The starting design is a 113-residue nanobody that sits against a largely helical, acidic face of a DUF1048 domain-containing protein from Weissella, using all three CDRs and part of its framework.

Target sequence: MNLMNTFTKQLNEKKEYRAMVKRAEKLPADYFHAFKAIQSYAFTMGTIDWHLFDDVIDLLELGAAEQKPVKMIVGDDVAAFVDELIGEDRYDWQAKYRQRLNDYFKNR

Starting nanobody: DVQLQASGGGSVQAGGSLRLSCVASQNISIIRMTGWYRQVPGSQRERVALIFGDNAGVAGSVEGRFTISRDNAKNSIYLQMNNLKPEDSAVYYCRARRRKIYWGQGTQVTVSS

The two are predicted to dock like this:
């Protein structure tokens, strides 16, 4: 494993993430608020790959250009839409919180 | 995994039409987010069109000229390109996203004035 390549990759990921957030902030207000709600849900559900947010922004931009209401862009079951994008690559928060609870009682 | 095979590119004169096709290796009905992107050498790929479920949209630069559609029975995604302009010349890539992003191999579109 090349340590310099790993370090450079982490810096590029931070730059790309910040660029994505700035892109989302340019959405009209209703669409930006929808993006924030989706982002919060996805992180709560443990998404690892934040690049799915570029896809969400793409969809919102196209719908906003046609002045479509957000519901018509992402559908009635927005959670199901986001779950499909997240897929199986997610952090298991439930396992982590279970472990934290058990650990508390181990250290009396 | 999903394999995507893009076709239908070619050379046309300005004002002409082309229909791009993208055939998926798996049942595409379970993949709700699909689209077309294009790239000229030295530039980043840019979004041209997306479908999510029954909702479809195209980039402003091609609005009124391009239409995206899909046929789940044929596992295919289409891009109908009308009134083509030289600035539409690019390699066109289909893309599908479910858990991973899958790209087709690209098909060249060349529009001469």

Residues are numbered sequentially along each chain, not by an antibody scheme. All structures and effects on binding come from a prediction model, and none is measured.

The binder's Met33, Leu50 and Phe52 cover a hydrophobic patch that includes the target's Leu59, Leu62, Val74 and Phe81. Around it, binder arginines form salt bridges with target carboxylates: Arg32 with Glu84, Arg47 with Asp58 and Glu61, Arg95 with Asp55, Arg97 with Asp49 and Asp55, and Arg99 with Glu88. Each design below mutates the parent, meaning the best design so far, and is compared with it.

If Arg99Ser is introduced into the binder's CDR3, predicted binding stays about the same. The arginine lies against the target's Gly87 and Glu88 and pairs with the latter, whereas serine only grazes the stretch from Glu84 to Gly87. This salt bridge seems dispensable, or else small packing gains elsewhere make up for it. The parent is retained.

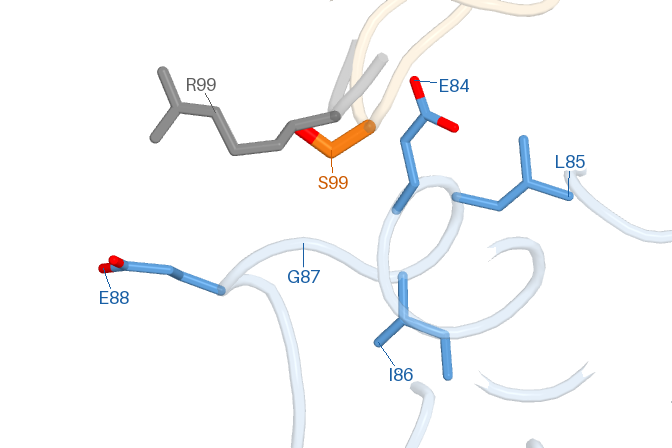
Arg99Ser beside target residues Glu84 to Glu88, with the old side chain gray, the new one orange and the target's residues blue. The close-ups each come from a single predicted structure, whose polar contacts are dashed; some don't hold up in repeat predictions, and the text doesn't count them.

Here is what Arg32Glu does in CDR1: it sharply lowers predicted affinity. The parent's arginine packs against the target's Glu84 and pairs with its charge. The mutant cannot be placed with confidence, so its contacts are unknown, but repulsion between two carboxylates is a likely cause.

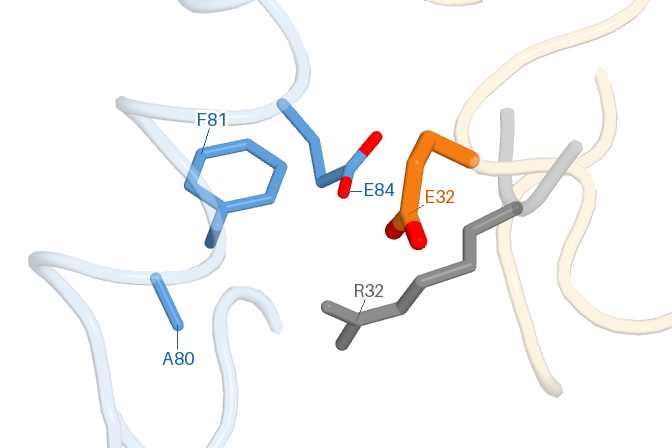
Arg32Glu with the target's Ala80, Phe81 and Glu84.

Our model suggests that Ile31Leu/Leu50Asn hinders recognition of the target. The binder's Ile31, in CDR1, only brushes the target's Glu84, while Leu50, in CDR2, rests on the target's Asp58 and Leu62. No reliable pose emerges. A polar amide would be a poor partner for a leucine, which makes position 50 the likelier cause, though the mutations are not separated.

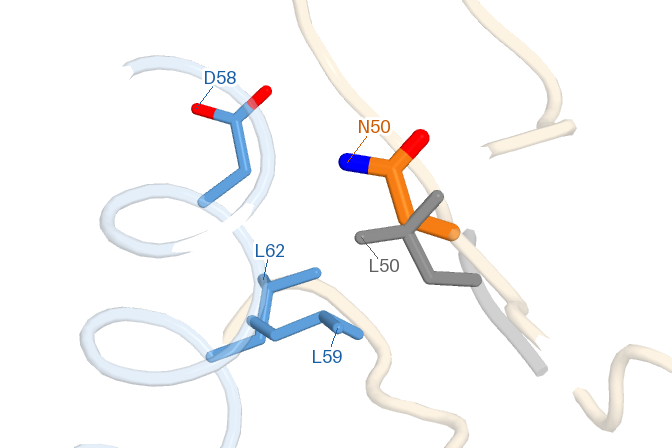
Leu50Asn with the target's Asp58, Leu59 and Leu62.

Carrying Val58Ile/Arg97Ile, the binder is predicted to bind far worse than the parent. Val58, in CDR2, has only glancing contact with the target's Leu62 and Glu66. Arg97, in CDR3, bridges the target's Asp49 and Asp55 and packs on its Leu52. The new pose is uncertain, but isoleucine cannot form either salt bridge, which plausibly explains much of the loss.

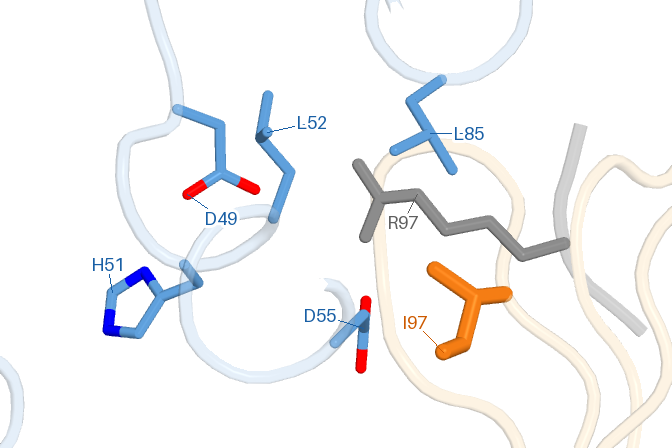
Arg97Ile with the target's Asp49, His51, Leu52, Asp55 and Leu85.

The binder is next changed by Leu50Pro/Arg98Leu. What follows for predicted binding is severe impairment, again without a trustworthy pose. The mutations replace the leucine lying on the target's Asp58 and Leu62 and a CDR3 arginine lying on its Glu84. Proline lacks a backbone NH and may distort the strand leading into CDR2, although losing the charge at position 98 could also matter.

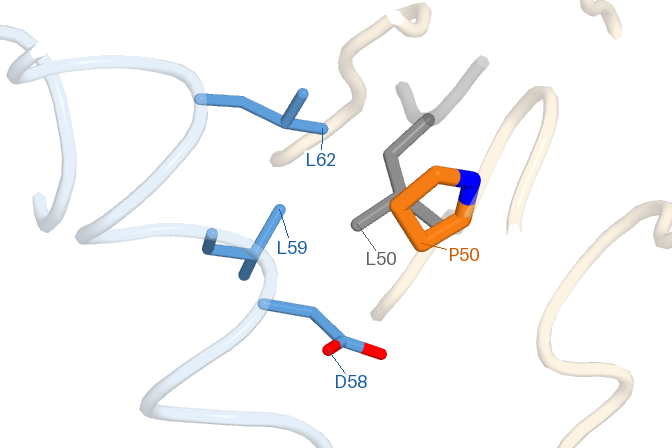
Leu50Pro with the target's Asp58, Leu59 and Leu62.

For Leu50Val/Gly57Ser, both in CDR2, the model expects binding to fall. Valine packs on the target's Leu59 and Leu62 in place of Asp58 and Leu62. Serine, where glycine made little contact, lies against Leu62 and hydrogen-bonds to the backbone of Leu59. However, the pose shifts, parting the binder's Met33 from the target's Phe81 and its Phe52 from the target's Val74. The new hydrogen bond may come at the expense of packing elsewhere.

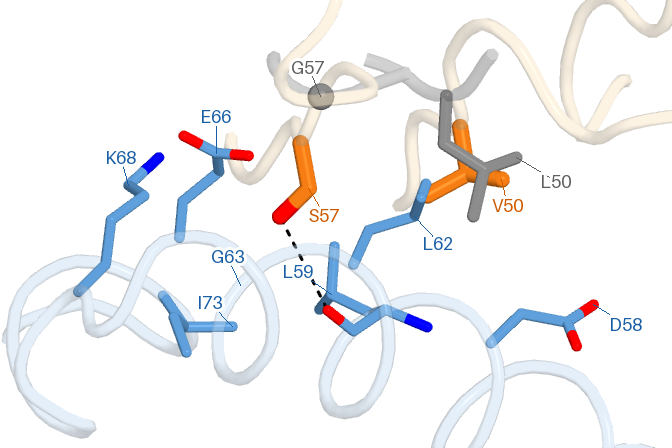
Leu50Val/Gly57Ser with target residues including Asp58, Leu59, Leu62 and Glu66.

If Arg32Gly/Met33Gly is introduced into CDR1, binding is predicted to weaken. Gly32 makes no lasting contact, so the salt bridge to the target's Glu84 is gone. Gly33 merely skims the target's Asp55 and Leu85, where methionine covered Asp55, Leu59 and Phe81. The binder shifts and its Phe52 reaches the target's Asp55 and Leu85, apparently too little to offset the two missing side chains. The starting design remains the parent.

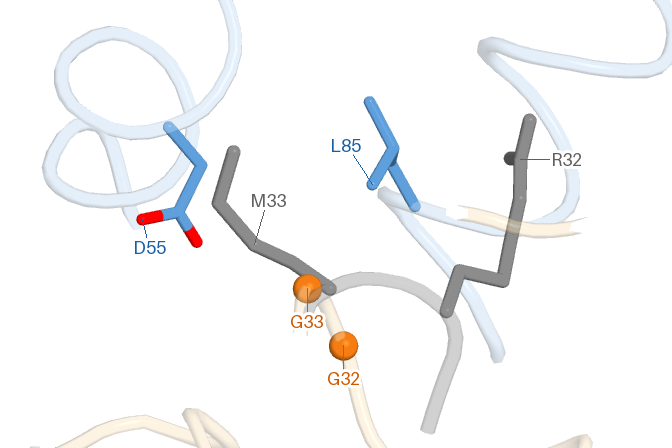
Arg32Gly/Met33Gly with the target's Asp55 and Leu85, the old binder laid onto the new pose.

Here is what Gly53Leu/Val58Tyr does in CDR2: it raises predicted affinity. Leucine packs against the target's Glu84 where glycine had no stable contact, while tyrosine, like valine, hardly meets the target's Leu62 and Glu66. The pose also moves. The binder's Arg32 trades its salt bridge with the target's Glu84 for one with Asp49, packs on the target's Leu52 and hydrogen-bonds to the backbone of Leu85. The binder's Met33 loses the target's Phe81, and its Tyr37 loses a hydrogen bond to Asp58. The added packing and reseated arginine may explain the gain, but neither mutation can be credited alone. This design becomes the parent.

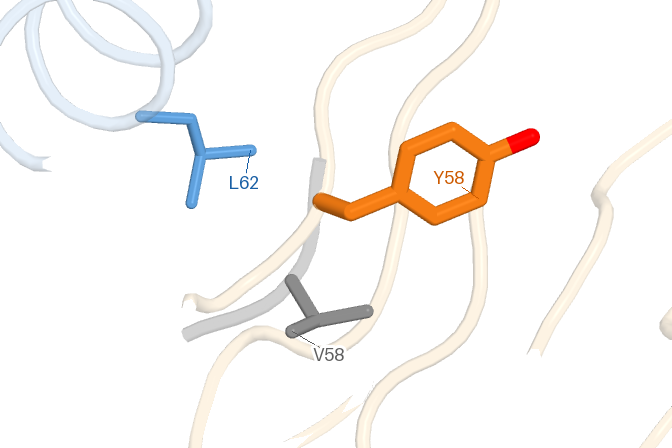
Val58Tyr beside the target's Leu62.

Our model suggests that Met33Gly/Phe52Leu enhances recognition of the target. Glycine gives up methionine's packing on the target's Asp55 and Leu59. The binder's new Leu52 takes over both and also reaches the target's Val56, Phe81 and Leu85, whereas phenylalanine lay on Phe81, Glu84 and Leu85. The binder's Leu53 gains Phe81 and Leu85 too. Removing methionine may make room for leucine to settle into the patch. Gly33 appeared earlier in a weaker design, but that one also lacked Arg32 and had a different CDR2. Both mutations are carried forward.

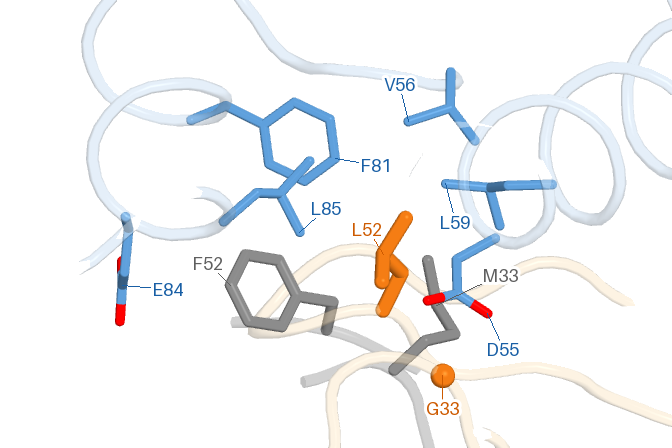
Met33Gly/Phe52Leu with the target's Asp55, Val56, Leu59, Phe81, Glu84 and Leu85.

Carrying Leu50Val alone, the binder is predicted to bind better than the parent. Both side chains pack on the target's Asp58, Leu59 and Leu62, so the differences lie elsewhere. The binder's Arg32 gains a salt bridge to the target's Asp89, and the Gly33 backbone hydrogen-bonds to the target's Asp55, although Arg47 loses a hydrogen bond to the target's backbone. The shorter side chain perhaps allows a closer fit. Its earlier setback may therefore reflect Gly57Ser or the different parent. Val50 joins the parent.

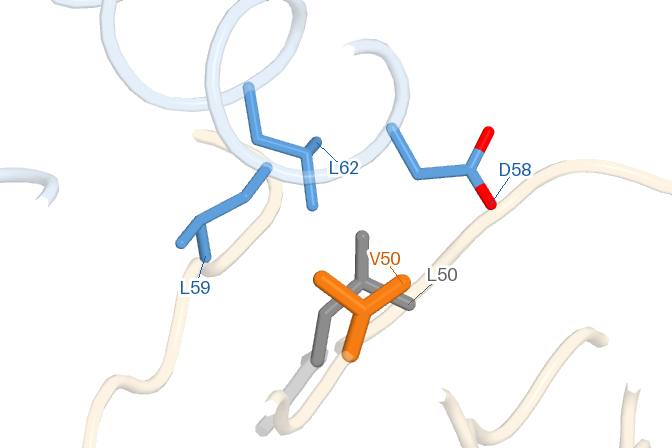
Leu50Val with the target's Asp58, Leu59 and Leu62.

The binder is then changed by Leu52Met. What follows for predicted binding is impairment. Methionine touches the same target residues as leucine, namely Asp55, Val56, Leu59, Phe81 and Leu85, so the contacts do not explain the loss. A branched, less flexible side chain may simply fit better.

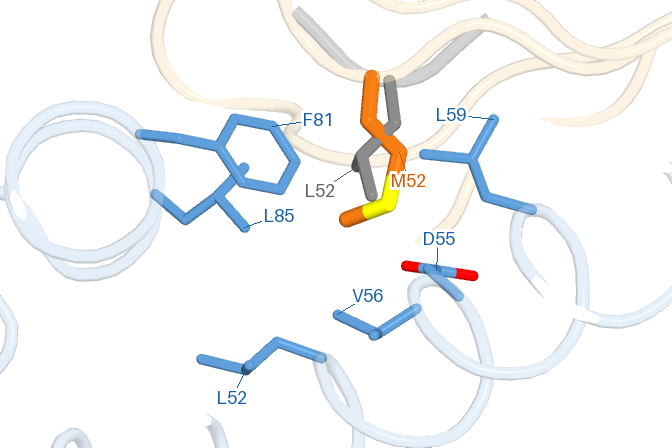
Leu52Met with target residues including Asp55, Val56, Leu59, Phe81 and Leu85.

For Leu53Phe/Tyr58Phe, the model expects binding to fall. The ring at position 53 keeps the target's Glu84 and Leu85 but loses Phe81. Position 58 gives up its hydroxyl and stays in marginal contact with the target's Leu62 and Glu66. Poorer packing at position 53 is the more visible explanation, though the hydroxyl may also contribute.

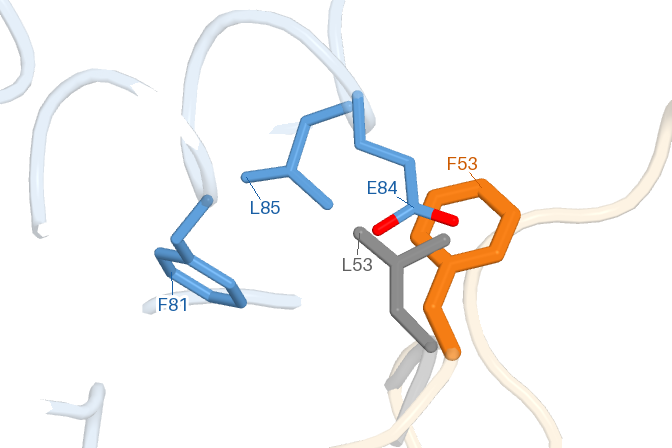
Leu53Phe with the target's Phe81, Glu84 and Leu85.

If Leu52Phe is introduced into the binder, predicted binding weakens greatly. The restored phenylalanine keeps most of leucine's contacts but misses the target's Val56. Its neighbours suffer too: the binder's Leu53 loses the target's Phe81, and Arg32 no longer packs on the target's Leu52. Two new hydrogen bonds to the target's backbone do not compensate. Together with the methionine result, this suggests a site that selects for shape as well as hydrophobicity.

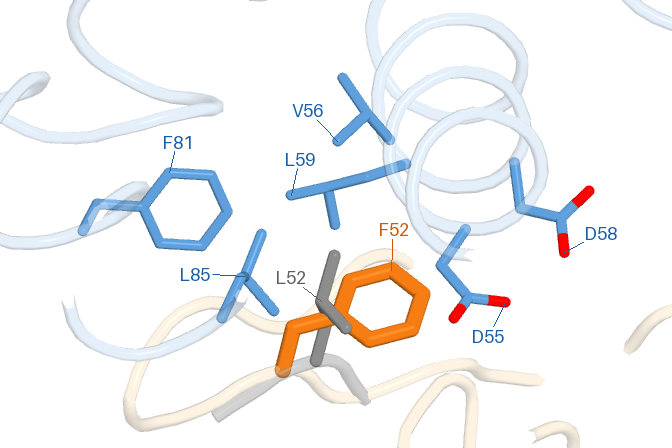
Leu52Phe with target residues including Asp55, Val56, Leu59, Phe81 and Leu85.

Here is what Ala56Ile/Arg97Tyr does: it lowers predicted affinity by a wide margin. Position 56, in CDR2, only grazes the target's Leu59 with either side chain. In this parent, Arg97 pairs with the target's Asp54, Asp55 and Asp58. Tyrosine abandons that cluster to hydrogen-bond to the target's Asp49 and pack on His51, while the binder's Arg32 loses its salt bridges to Asp49 and Asp89. Disruption at both arginine sites is the probable cause, though Ile56 is not tested separately.

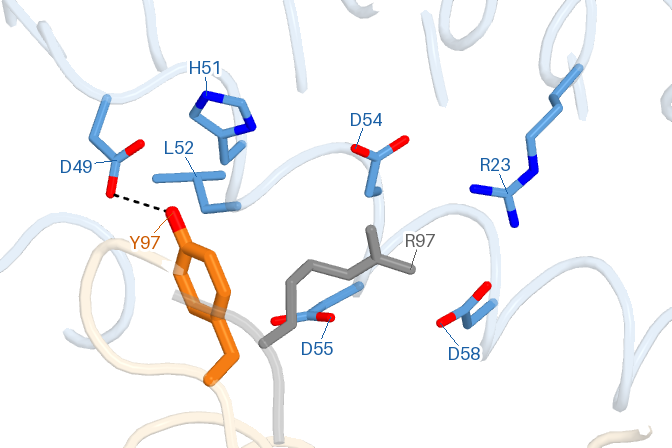
Arg97Tyr with target residues including Asp49, His51, Asp54, Asp55 and Asp58.

Our model suggests that Leu53Arg has little effect on recognition of the target. Arginine preserves leucine's packing on the target's Phe81, Glu84 and Leu85 and adds a hydrogen bond to the Glu84 backbone. Its aliphatic stem can apparently stand in for leucine. With no clear gain, the parent keeps Leu53.

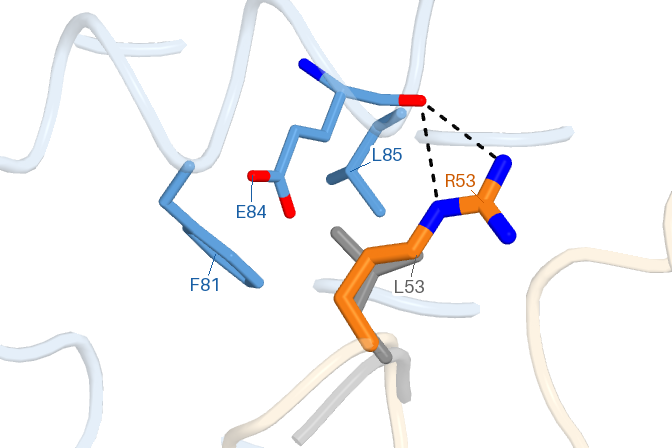
Leu53Arg with the target's Phe81, Glu84 and Leu85.

Carrying Arg97Glu, the binder is predicted to bind worse than the parent. The salt bridges to the target's Asp54, Asp55 and Asp58 vanish, and a negative charge now sits near the first two. Escaping the like charge of the target's Arg23 seems not to make up for this. As a single mutation, it supports what the isoleucine and tyrosine designs suggest: this position favors a positive charge.

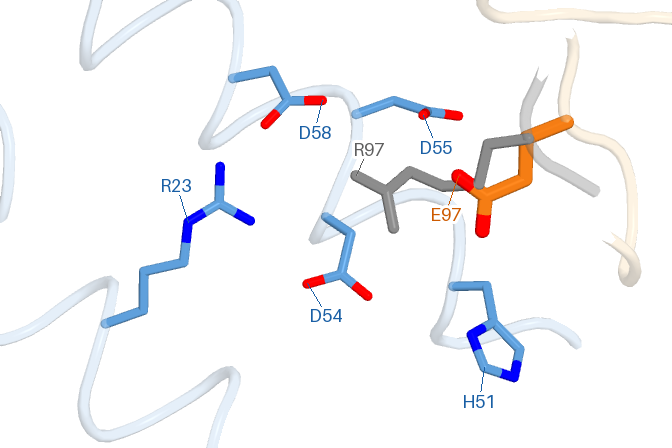
Arg97Glu with the target's Arg23, His51, Asp54, Asp55 and Asp58.

The best design overall carries Met33Gly/Leu50Val/Phe52Leu/Gly53Leu/Val58Tyr. It is predicted to bind far better than the start, and its interface is modelled with confidence.

Final nanobody: DVQLQASGGGSVQAGGSLRLSCVASQNISIIRGTGWYRQVPGSQRERVAVILLDNAGYAGSVEGRFTISRDNAKNSIYLQMNNLKPEDSAVYYCRARRRKIYWGQGTQVTVSS

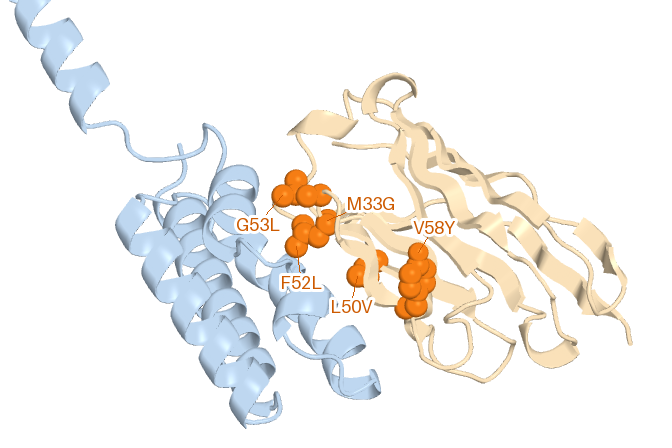
The final complex, with the target pale blue, the binder pale orange and the side chains that differ from the start as orange spheres.

Against this target, the predictions favor compact aliphatic side chains on the hydrophobic patch. In the binder, that means valine at position 50 against the target's Leu59 and Leu62, and leucine at 52 among the target's Val56, Leu59, Phe81 and Leu85. Position 53 does best with a side chain that reaches the target's Phe81, as leucine and arginine both do. Alongside Leu52, the binder's Gly33 leaves room and offers a backbone hydrogen bond to the target's Asp55. Tyr58 belongs to the best design, but its own contribution is unresolved.

Around the patch, the predictions favor arginines facing the target's carboxylates. The binder's Arg32 pairs with the target's Asp49 and Asp89, and Arg97 with Asp54, Asp55 and Asp58. Arg47 and Arg95 add salt bridges but are never varied, while Arg99 appears replaceable in the starting pose. The changes to avoid are removing or reversing the charge at 32 or 97, placing methionine or phenylalanine at 52 and, less certainly because they come in pairs, using asparagine or proline at 50 or phenylalanine at 53.